# Minibinder mutations against a Petrolisthes autophagy-related protein

The target is an autophagy-related protein from Petrolisthes.

Target sequence: MVRKRDKWTFLDEYTVEERTGQAQRMRRHHPGCVPVVIARASRSRVGNMKELRVNVPGNMTLGQLHITLKDRLCLRPTDALIFLVGSSNTIVPPSSSLAYLYLQHSHIDLFLYLTYCEENALG

Starting binder sequence: SLEEEVDRKFNAAKKMPIEEVGAFLAALQAEFRRLEREGKEEDDEGQALFFLILLVAAHYFNLKAQQ

Predicted structure:
């Protein structure tokens, strides 16, 4: 069975109203960016990257985001990432821009939720 | 503030030639790896640095596309 993200700390720690307020502030400060929560799908309680809340330039593609994150995600050059979007865990093409994904898949709290995993983690 | 510092550094990066932008991006990524090894990537400083990395990277990709 494919393992999914366990749960989002952000959803547990803050109400929808608090999260929406944060997203609105982030967008006001940088209108060309979209608010994103990024985390690794984990099969273990000991992980390498924690959940991050960050503005991402809307004109970045997932492919460009992948390149930017590659060094910090401790990935081997041959590893391929799969990105899952939203609560439905929709797999999306690397050519998709963050602005497009935000329009199509943002949560009611105005954040876009991205999970990544290595292709071999699908199992 | 950290937000003002991010904006200042990004505005400076926008004036750099592409070779300097690439070097700056690499240096920022190296600094973020250090914060990760120390467990500080989720702190305010780590979050601000990560955002700056994304801004500079998006600018760098745009410059590369113009070549």
């Amino acid at each position: 069975m494919v393992r999914k993200r366990d749960k989002w700390t952000f959803l547990d720690e803050y109400t929808v109203e608090e999260r929406t307020g944060q997203a609105q502030r982030m967008r006001r400060h940088h209108p060309g960016c979209v608010p994103v929560v990024i985390a690794r799908a984990s099969r273990s309680r000991v992980g390498n990257m924690k959940e991050l809340r960050v503005n991402v330039p809307g004109n970045m593609t997932l492919g460009q985001l992948h390149i930017t994150l590659k060094d910090r995600l401790c990935l081997r050059p041959t590893d391929a990432l799969i990105f899952l979007v939203g609560s439905s865990n929709t797999i999306v093409p690397p050519s998709s821009s963050l602005a497009y994904l935000y329009l199509q898949h943002s949560h009611i709290d105005l954040f876009l939720y991205l999970t990544y995993c290595e292709e071999n983690a699908l199992g | 503030s950290l937000e003002e510092e991010v904006d200042r550094k990004f505005n400076a990066a926008k004036k750099m030639p592409i070779e300097e932008v690439g070097a700056f991006l690499a240096a920022l990524q190296a600094e973020f790896r250090r914060l990760e090894r120390e467990g500080k990537e989720e702190d305010d400083e780590g979050q601000a640095l990560f955002f700056l990395i994304l801004l500079v990277a998006a600018h760098y990709f745009n410059l590369k596309a113009q070549q």

All structures here are computed, so every effect on binding is a prediction rather than a measurement.

## Leu36, Gln50 and Tyr55

With leucine in place of Glu36, glutamine in place of Phe50 and tyrosine in place of Leu55, the binder ranks far lower than the starting design, which remains the reference. No reliable complex emerges. In the reference, Glu36 on helix 2 forms a salt bridge with target Arg72, while Phe50 on helix 3 rests against target Leu52, Val54, Leu69 and Arg72. Polar glutamine may suit that largely hydrophobic patch poorly.

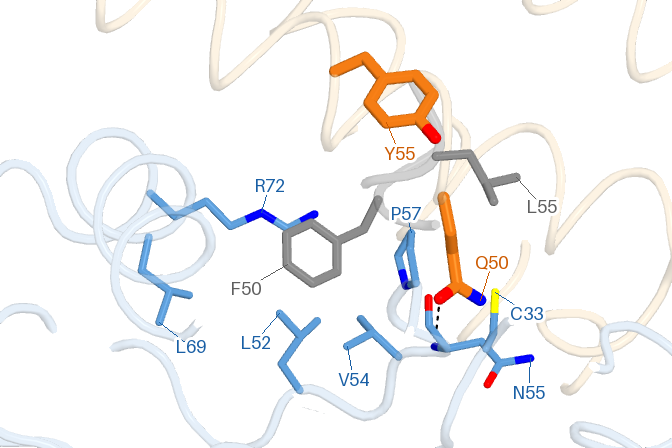
Binder Gln50 and Tyr55 near target Cys33, Leu52, Val54 and Arg72, with old side chains gray, new ones orange and target residues blue. These views use one predicted model apiece and draw its polar contacts as dashes; the discussion ignores those that don't recur across predictions.

## Ala36, Pro50 and Ile55

Alanine in place of Glu36, proline in place of Phe50 and isoleucine in place of Leu55 give a large predicted loss. The binding mode is uncertain. Proline removes the aromatic surface and cannot donate a backbone hydrogen bond, so it may distort helix 3.

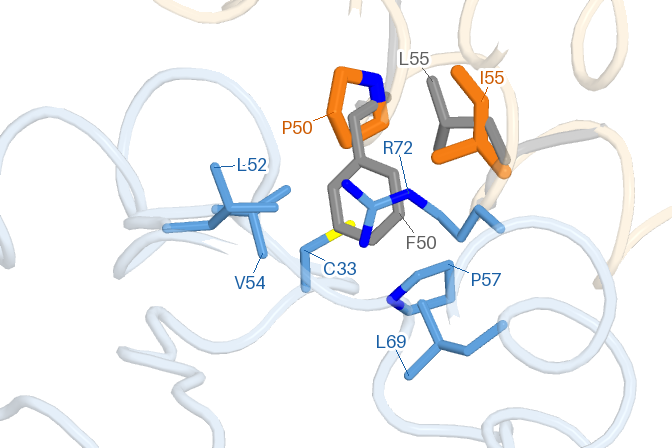
Binder Pro50 and Ile55, laid onto the reference pose, near target Cys33, Leu52 and Val54.

## Asp36, Ile54 and Glu55

Computed binding goes down sharply with aspartate in place of Glu36, isoleucine in place of Leu54 and glutamate in place of Leu55. The mutant has no dependable pose. In the reference's helix 3, Leu54 packs against target Val54, Val56 and Met60, and Leu55 grazes target Cys33 and Pro57. A charge beside these nonpolar residues could be costly, but no mutation is isolated.

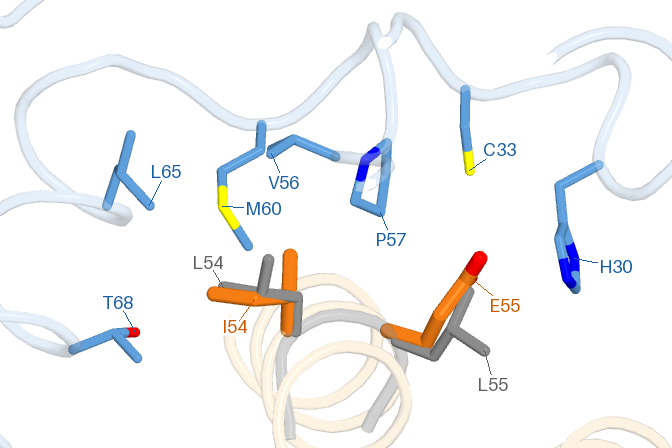
Binder Ile54 and Glu55 near target Cys33, Val56, Pro57 and Met60.

## Lys41, Tyr54 and Ile55

A mutant with lysine in place of Glu41, tyrosine in place of Leu54 and isoleucine in place of Leu55 is far inferior by the score. It cannot be placed confidently. Loop residue Glu41 only brushes target Lys50, Leu52 and Arg72, but reversing its charge could introduce repulsion, and tyrosine may crowd the leucine's site.

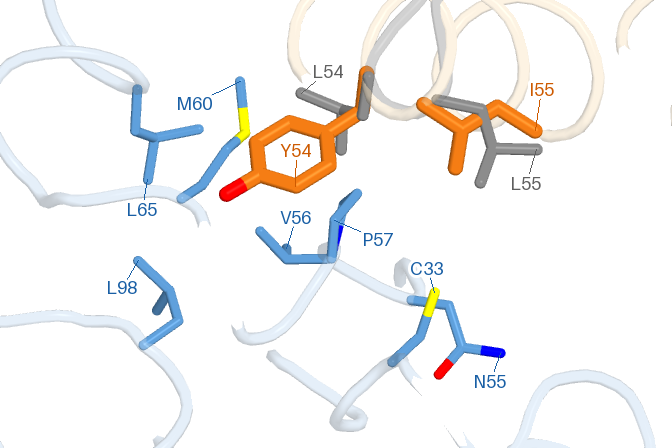
Binder Tyr54 and Ile55, laid onto the reference pose, near target Val56, Pro57 and Met60.

## Tyr3, Pro54 and Met55

Tyrosine in place of Glu3, proline in place of Leu54 and methionine in place of Leu55 rank far lower. The complex is again poorly defined. The mutations remove the helix 1 carboxylate that hydrogen-bonds to target His29 and put a likely helix breaker in the middle of the contact surface.

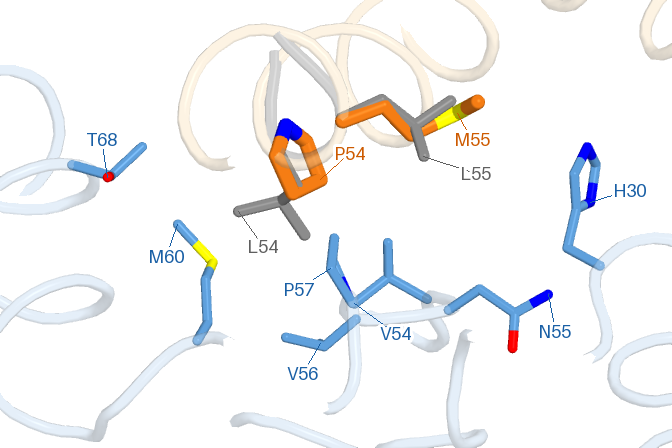
Binder Pro54 and Met55, laid onto the reference pose, near target Val54, Val56 and Met60.

## Asp36, Arg54 and Met55

Combining aspartate in place of Glu36, arginine in place of Leu54 and methionine in place of Leu55 brings a large predicted loss. No convincing pose remains. Arginine would carry a charge into a hydrophobic site, and the shorter aspartate might not reach target Arg72.

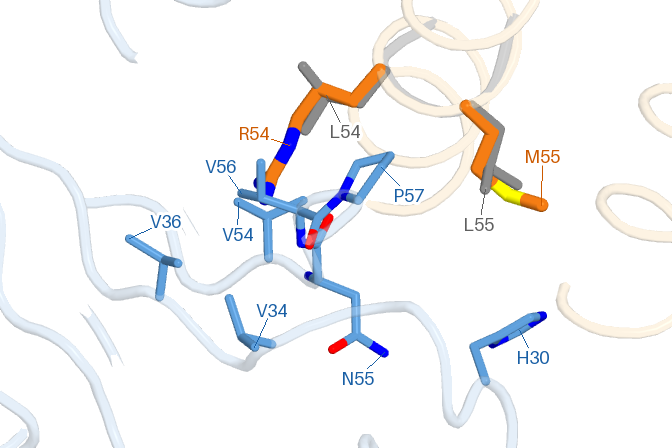
Binder Arg54 and Met55, laid onto the reference pose, near target His30, Val54 and Val56.

## Glu29, Asp42 and Leu50

Glutamate in place of Gln29, aspartate in place of Glu42 and leucine in place of Phe50 give a predicted gain, and this mutant becomes the reference. In the loop, Glu42 lay against target Lys50 and hydrogen-bonded to the backbone of target Glu51, whereas Asp42 forms a salt bridge with that lysine.

Other contacts thin out. On helix 2, Glu29 loses the glutamine's hydrogen bond to the backbone of target Thr68. Leu50 retains only target Val54, while binder Phe51 loses that valine and binder Leu54 loses target Val56. Better charge pairing may outweigh these losses, though the credit cannot be divided among the mutations.

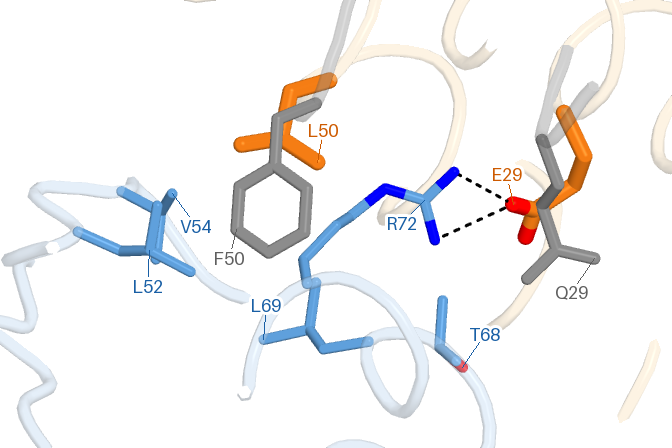
Binder Leu50 and Glu29 near target Val54, Thr68, Leu69 and Arg72.

## Lys3, Glu55 and Asn58

Computed binding goes down steeply with lysine in place of Glu3, glutamate in place of Leu55 and asparagine in place of Ala58. Lys3 abandons target His29, and binder Asp7 loses its hydrogen bond to target His30. Glu55 stays peripheral. Asn58, on helix 3, keeps the alanine's contact with target Pro57 and adds a hydrogen bond to target Asn59, which apparently cannot offset the loosening of helix 1.

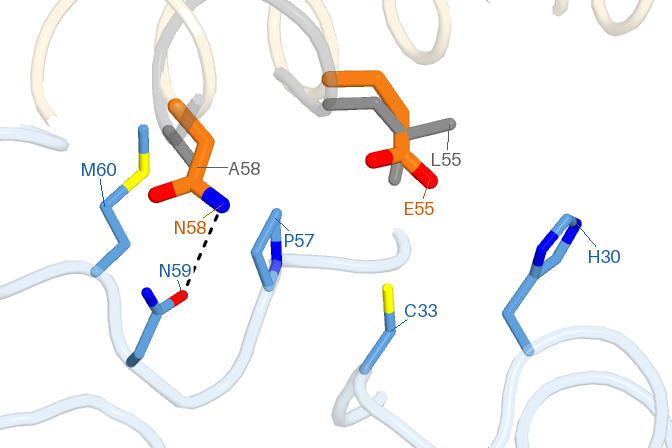
Binder Asn58 and Glu55 near target His30, Pro57 and Asn59.

## Phe27, Ile32 and Phe50

Phenylalanine in place of Ala27, isoleucine in place of Phe32 and phenylalanine in place of Leu50 leave the ranking about level, and the reference stands. On helix 2, position 27 stays off the target, and Ile32 keeps the contact with target Arg72. Phe50 regains target Leu52 and Arg72, but binder Ala57 loses target Thr68 and binder Glu29 approaches the like-charged target Asp71. These effects may cancel.

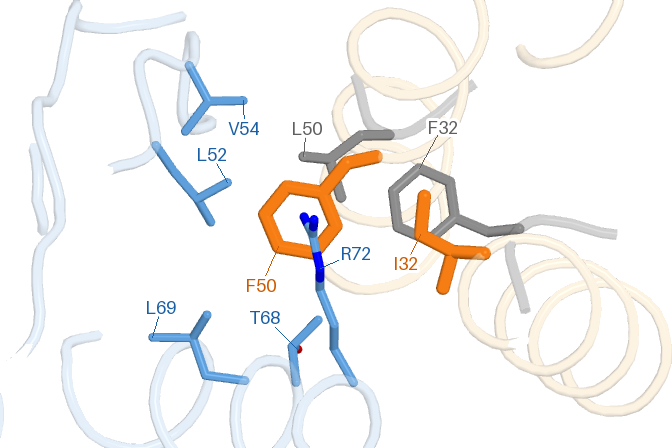
Binder Phe50 and Ile32 near target Leu52, Val54 and Arg72.

## Ile54

Isoleucine in place of Leu54 makes little predicted difference and is not retained. It keeps target Val54 and trades target Met60 and Leu69 for Val56, while binder Leu55 settles against target Pro57. The site seems to accept either aliphatic shape, which suggests that the earlier Ile54 mutant suffered from its accompanying mutations.

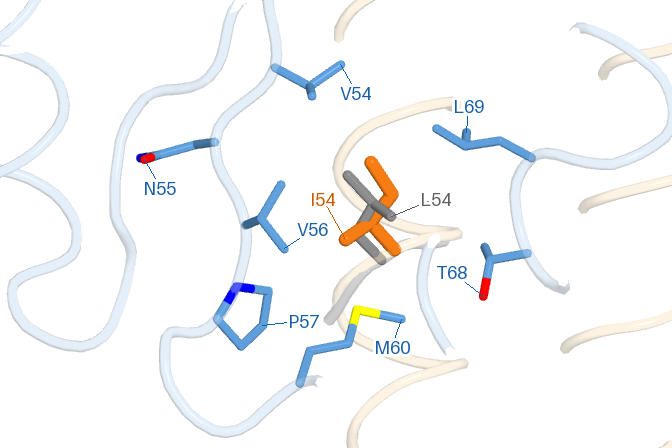
Binder Ile54 near target Val54, Val56, Met60 and Leu69.

## Gly47

With glycine in place of Gln47, computed binding is essentially unchanged, as is the reference. This helix 3 glutamine only skims target Arg53, so little is lost with its side chain. Binder Glu3 gains a contact with target His30, without evident benefit.

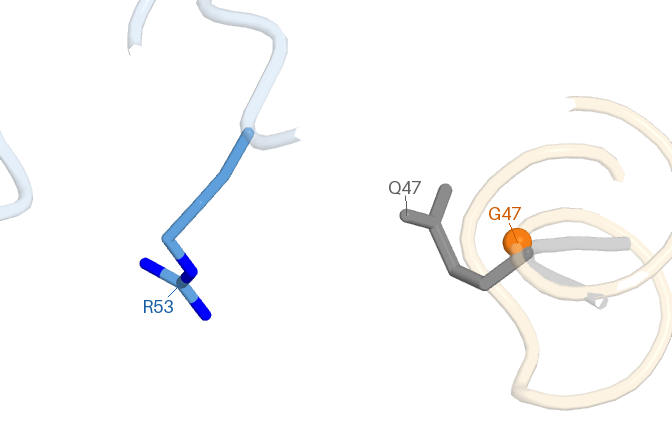
Binder Gly47 near target Arg53.

## Met50, Pro51 and Phe54

The mutant carrying methionine in place of Leu50, proline in place of Phe51 and phenylalanine in place of Leu54 ranks far lower. Its placement is unreliable. The reference's Phe51 lies against target His30, Cys33 and Asn55. Proline removes that ring and may bend helix 3, while Phe54 adds bulk one turn along.

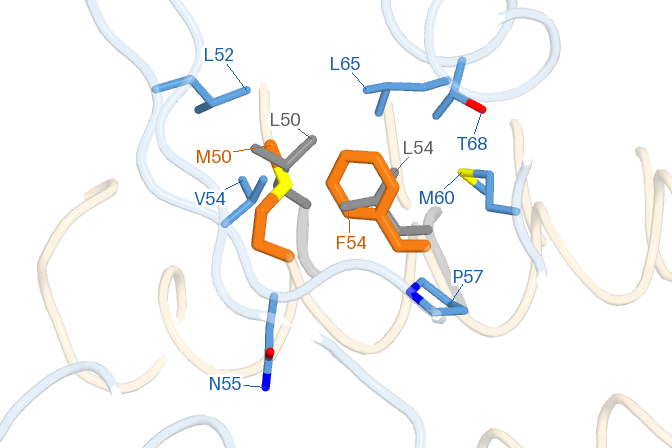
Binder Phe54 and Met50 near target Leu52, Val54 and Met60.

## Leu61

Leucine in place of Phe61 causes a large predicted loss. Toward the end of helix 3, the phenylalanine covers target Met60 and Gln64, but leucine reaches only the glutamine. Hydrophobicity alone seems insufficient here, and the ring's reach and favorable contact with methionine probably matter.

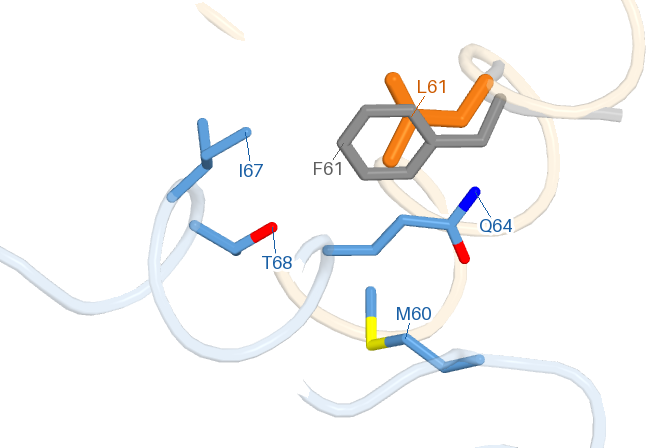
Binder Leu61 near target Met60 and Gln64.

## Leu29, Glu42 and Thr46

Leucine in place of Glu29, glutamate in place of Asp42 and threonine in place of Gly46 make the binder inferior by the score. Position 29 remains marginal, and position 46 on helix 3 makes no lasting contact either way. The clearest change is that Glu42 loses the salt bridge to target Lys50, hinting that the shorter acid fits this loop better.

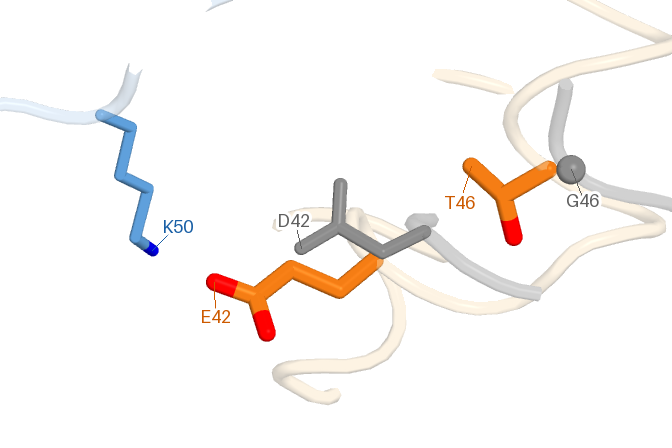
Binder Glu42 and Thr46 with target Lys50.

## Tyr54

Tyrosine in place of Leu54 sends computed binding far down. No trustworthy pose survives this single mutation. The space among target Val54, Met60 and Leu69 accepts leucine, and the site tolerates isoleucine, so a large ring with a polar hydroxyl probably does not fit.

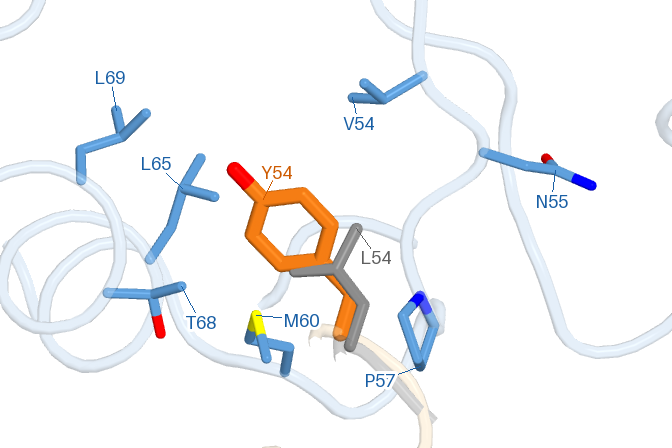
Binder Tyr54 near target Val54, Met60 and Leu69.

## Asp3, Ile32 and Asn51

With aspartate in place of Glu3, isoleucine in place of Phe32 and asparagine in place of Phe51, the design ranks far lower. Asp3 still touches target His29 but loses the hydrogen bond, and Ile32 scarcely reaches target Arg72. Asn51 loses target Cys33 and only grazes target His30 and Asn55. Each smaller side chain gives up contact, so all may contribute.

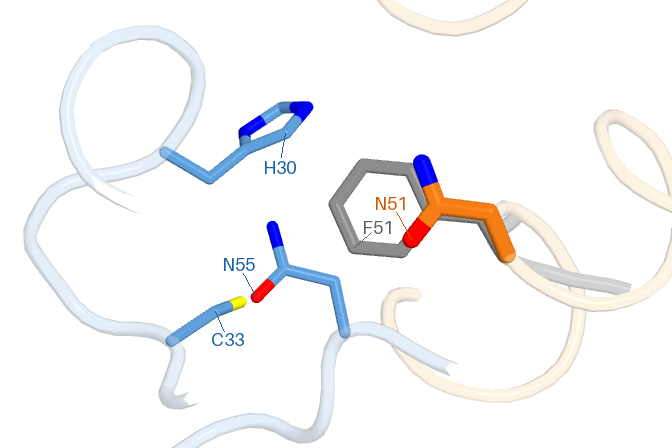
Binder Asn51 near target His30, Cys33 and Asn55.

## Phe57

Phenylalanine in place of Ala57 produces a large predicted loss. The mutant has no well-defined position on the target. The alanine's methyl group sits against target Thr68, and a ring there probably keeps helix 3 from approaching closely.

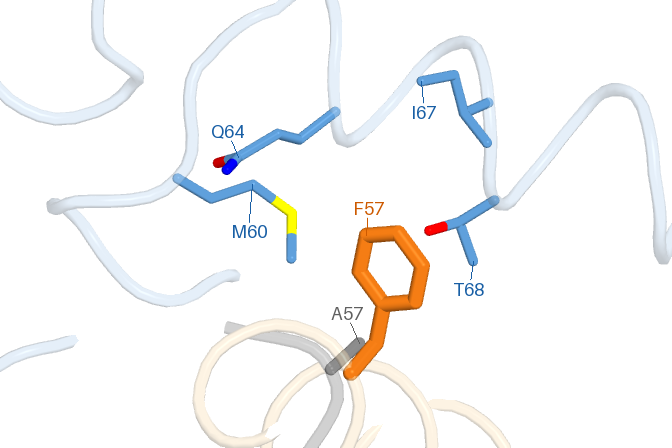
Binder Phe57 near target Met60, Gln64 and Thr68.

## Ile36

Isoleucine in place of Glu36 is superior by the score and becomes the reference. It gives up the salt bridge to target Arg72 and packs against target Asp71, as binder Arg33 now does too. The arginine finds other partners in the binder loop, pairing with Asp42 and resting against Glu41, while binder Leu50 loses target Val54.

The gain plausibly comes from added packing with the charge pairing preserved. Earlier mutants with leucine, alanine or aspartate here also changed helix 3, so they do not isolate this position.

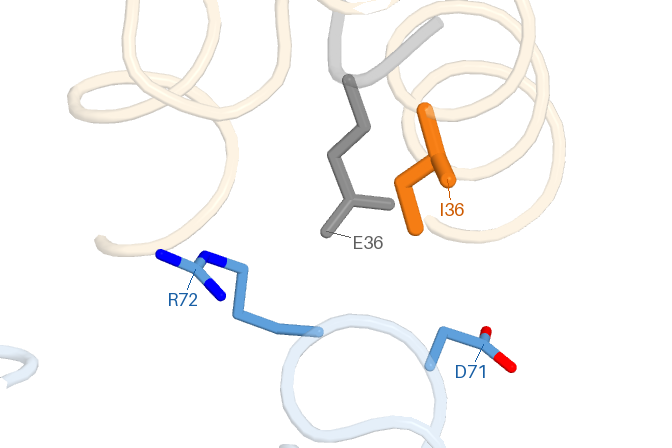
Binder Ile36 near target Asp71 and Arg72.

## The resulting design

The best design carries Glu29, Ile36, Asp42 and Leu50. It ranks far higher than the starting binder, and its modeled interface is confident.

Final binder sequence: SLEEEVDRKFNAAKKMPIEEVGAFLAALEAEFRRLIREGKEDDDEGQALLFLILLVAAHYFNLKAQQ

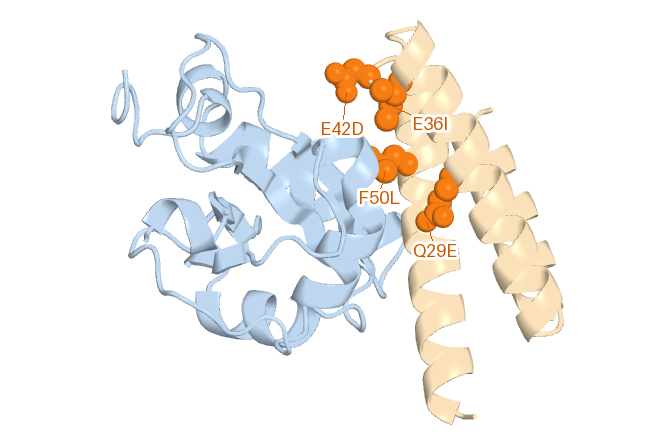
The final complex, with the target pale blue, the binder pale orange and the side chains that differ from the start as orange spheres.

## What the target wants from a binder

The predictions favor an intact helix 3 with a closely fitted hydrophobic face. Binder position 50 takes leucine or phenylalanine against target Leu52, Leu69 and Arg72, and position 54 takes leucine or isoleucine near target Val54. Phe61 should keep its ring against target Met60 and Gln64, and Ala57 should stay small beside target Thr68. Phe51, against target His30, Cys33 and Asn55, also appears worth keeping, although it is never mutated alone.

Around this core, the models favor Glu3 and Asp7 hydrogen-bonding to target His29 and His30, Arg33 and Ile36 against target Asp71, and Phe32 and the acidic loop residues Glu41 and Asp42 beside target Arg72.

The clearest changes to avoid are tyrosine at 54, phenylalanine at 57 and leucine at 61. On the weaker evidence of combined mutations, the predictions also disfavor proline in helix 3, polar or charged residues on its hydrophobic face, and replacing Glu3.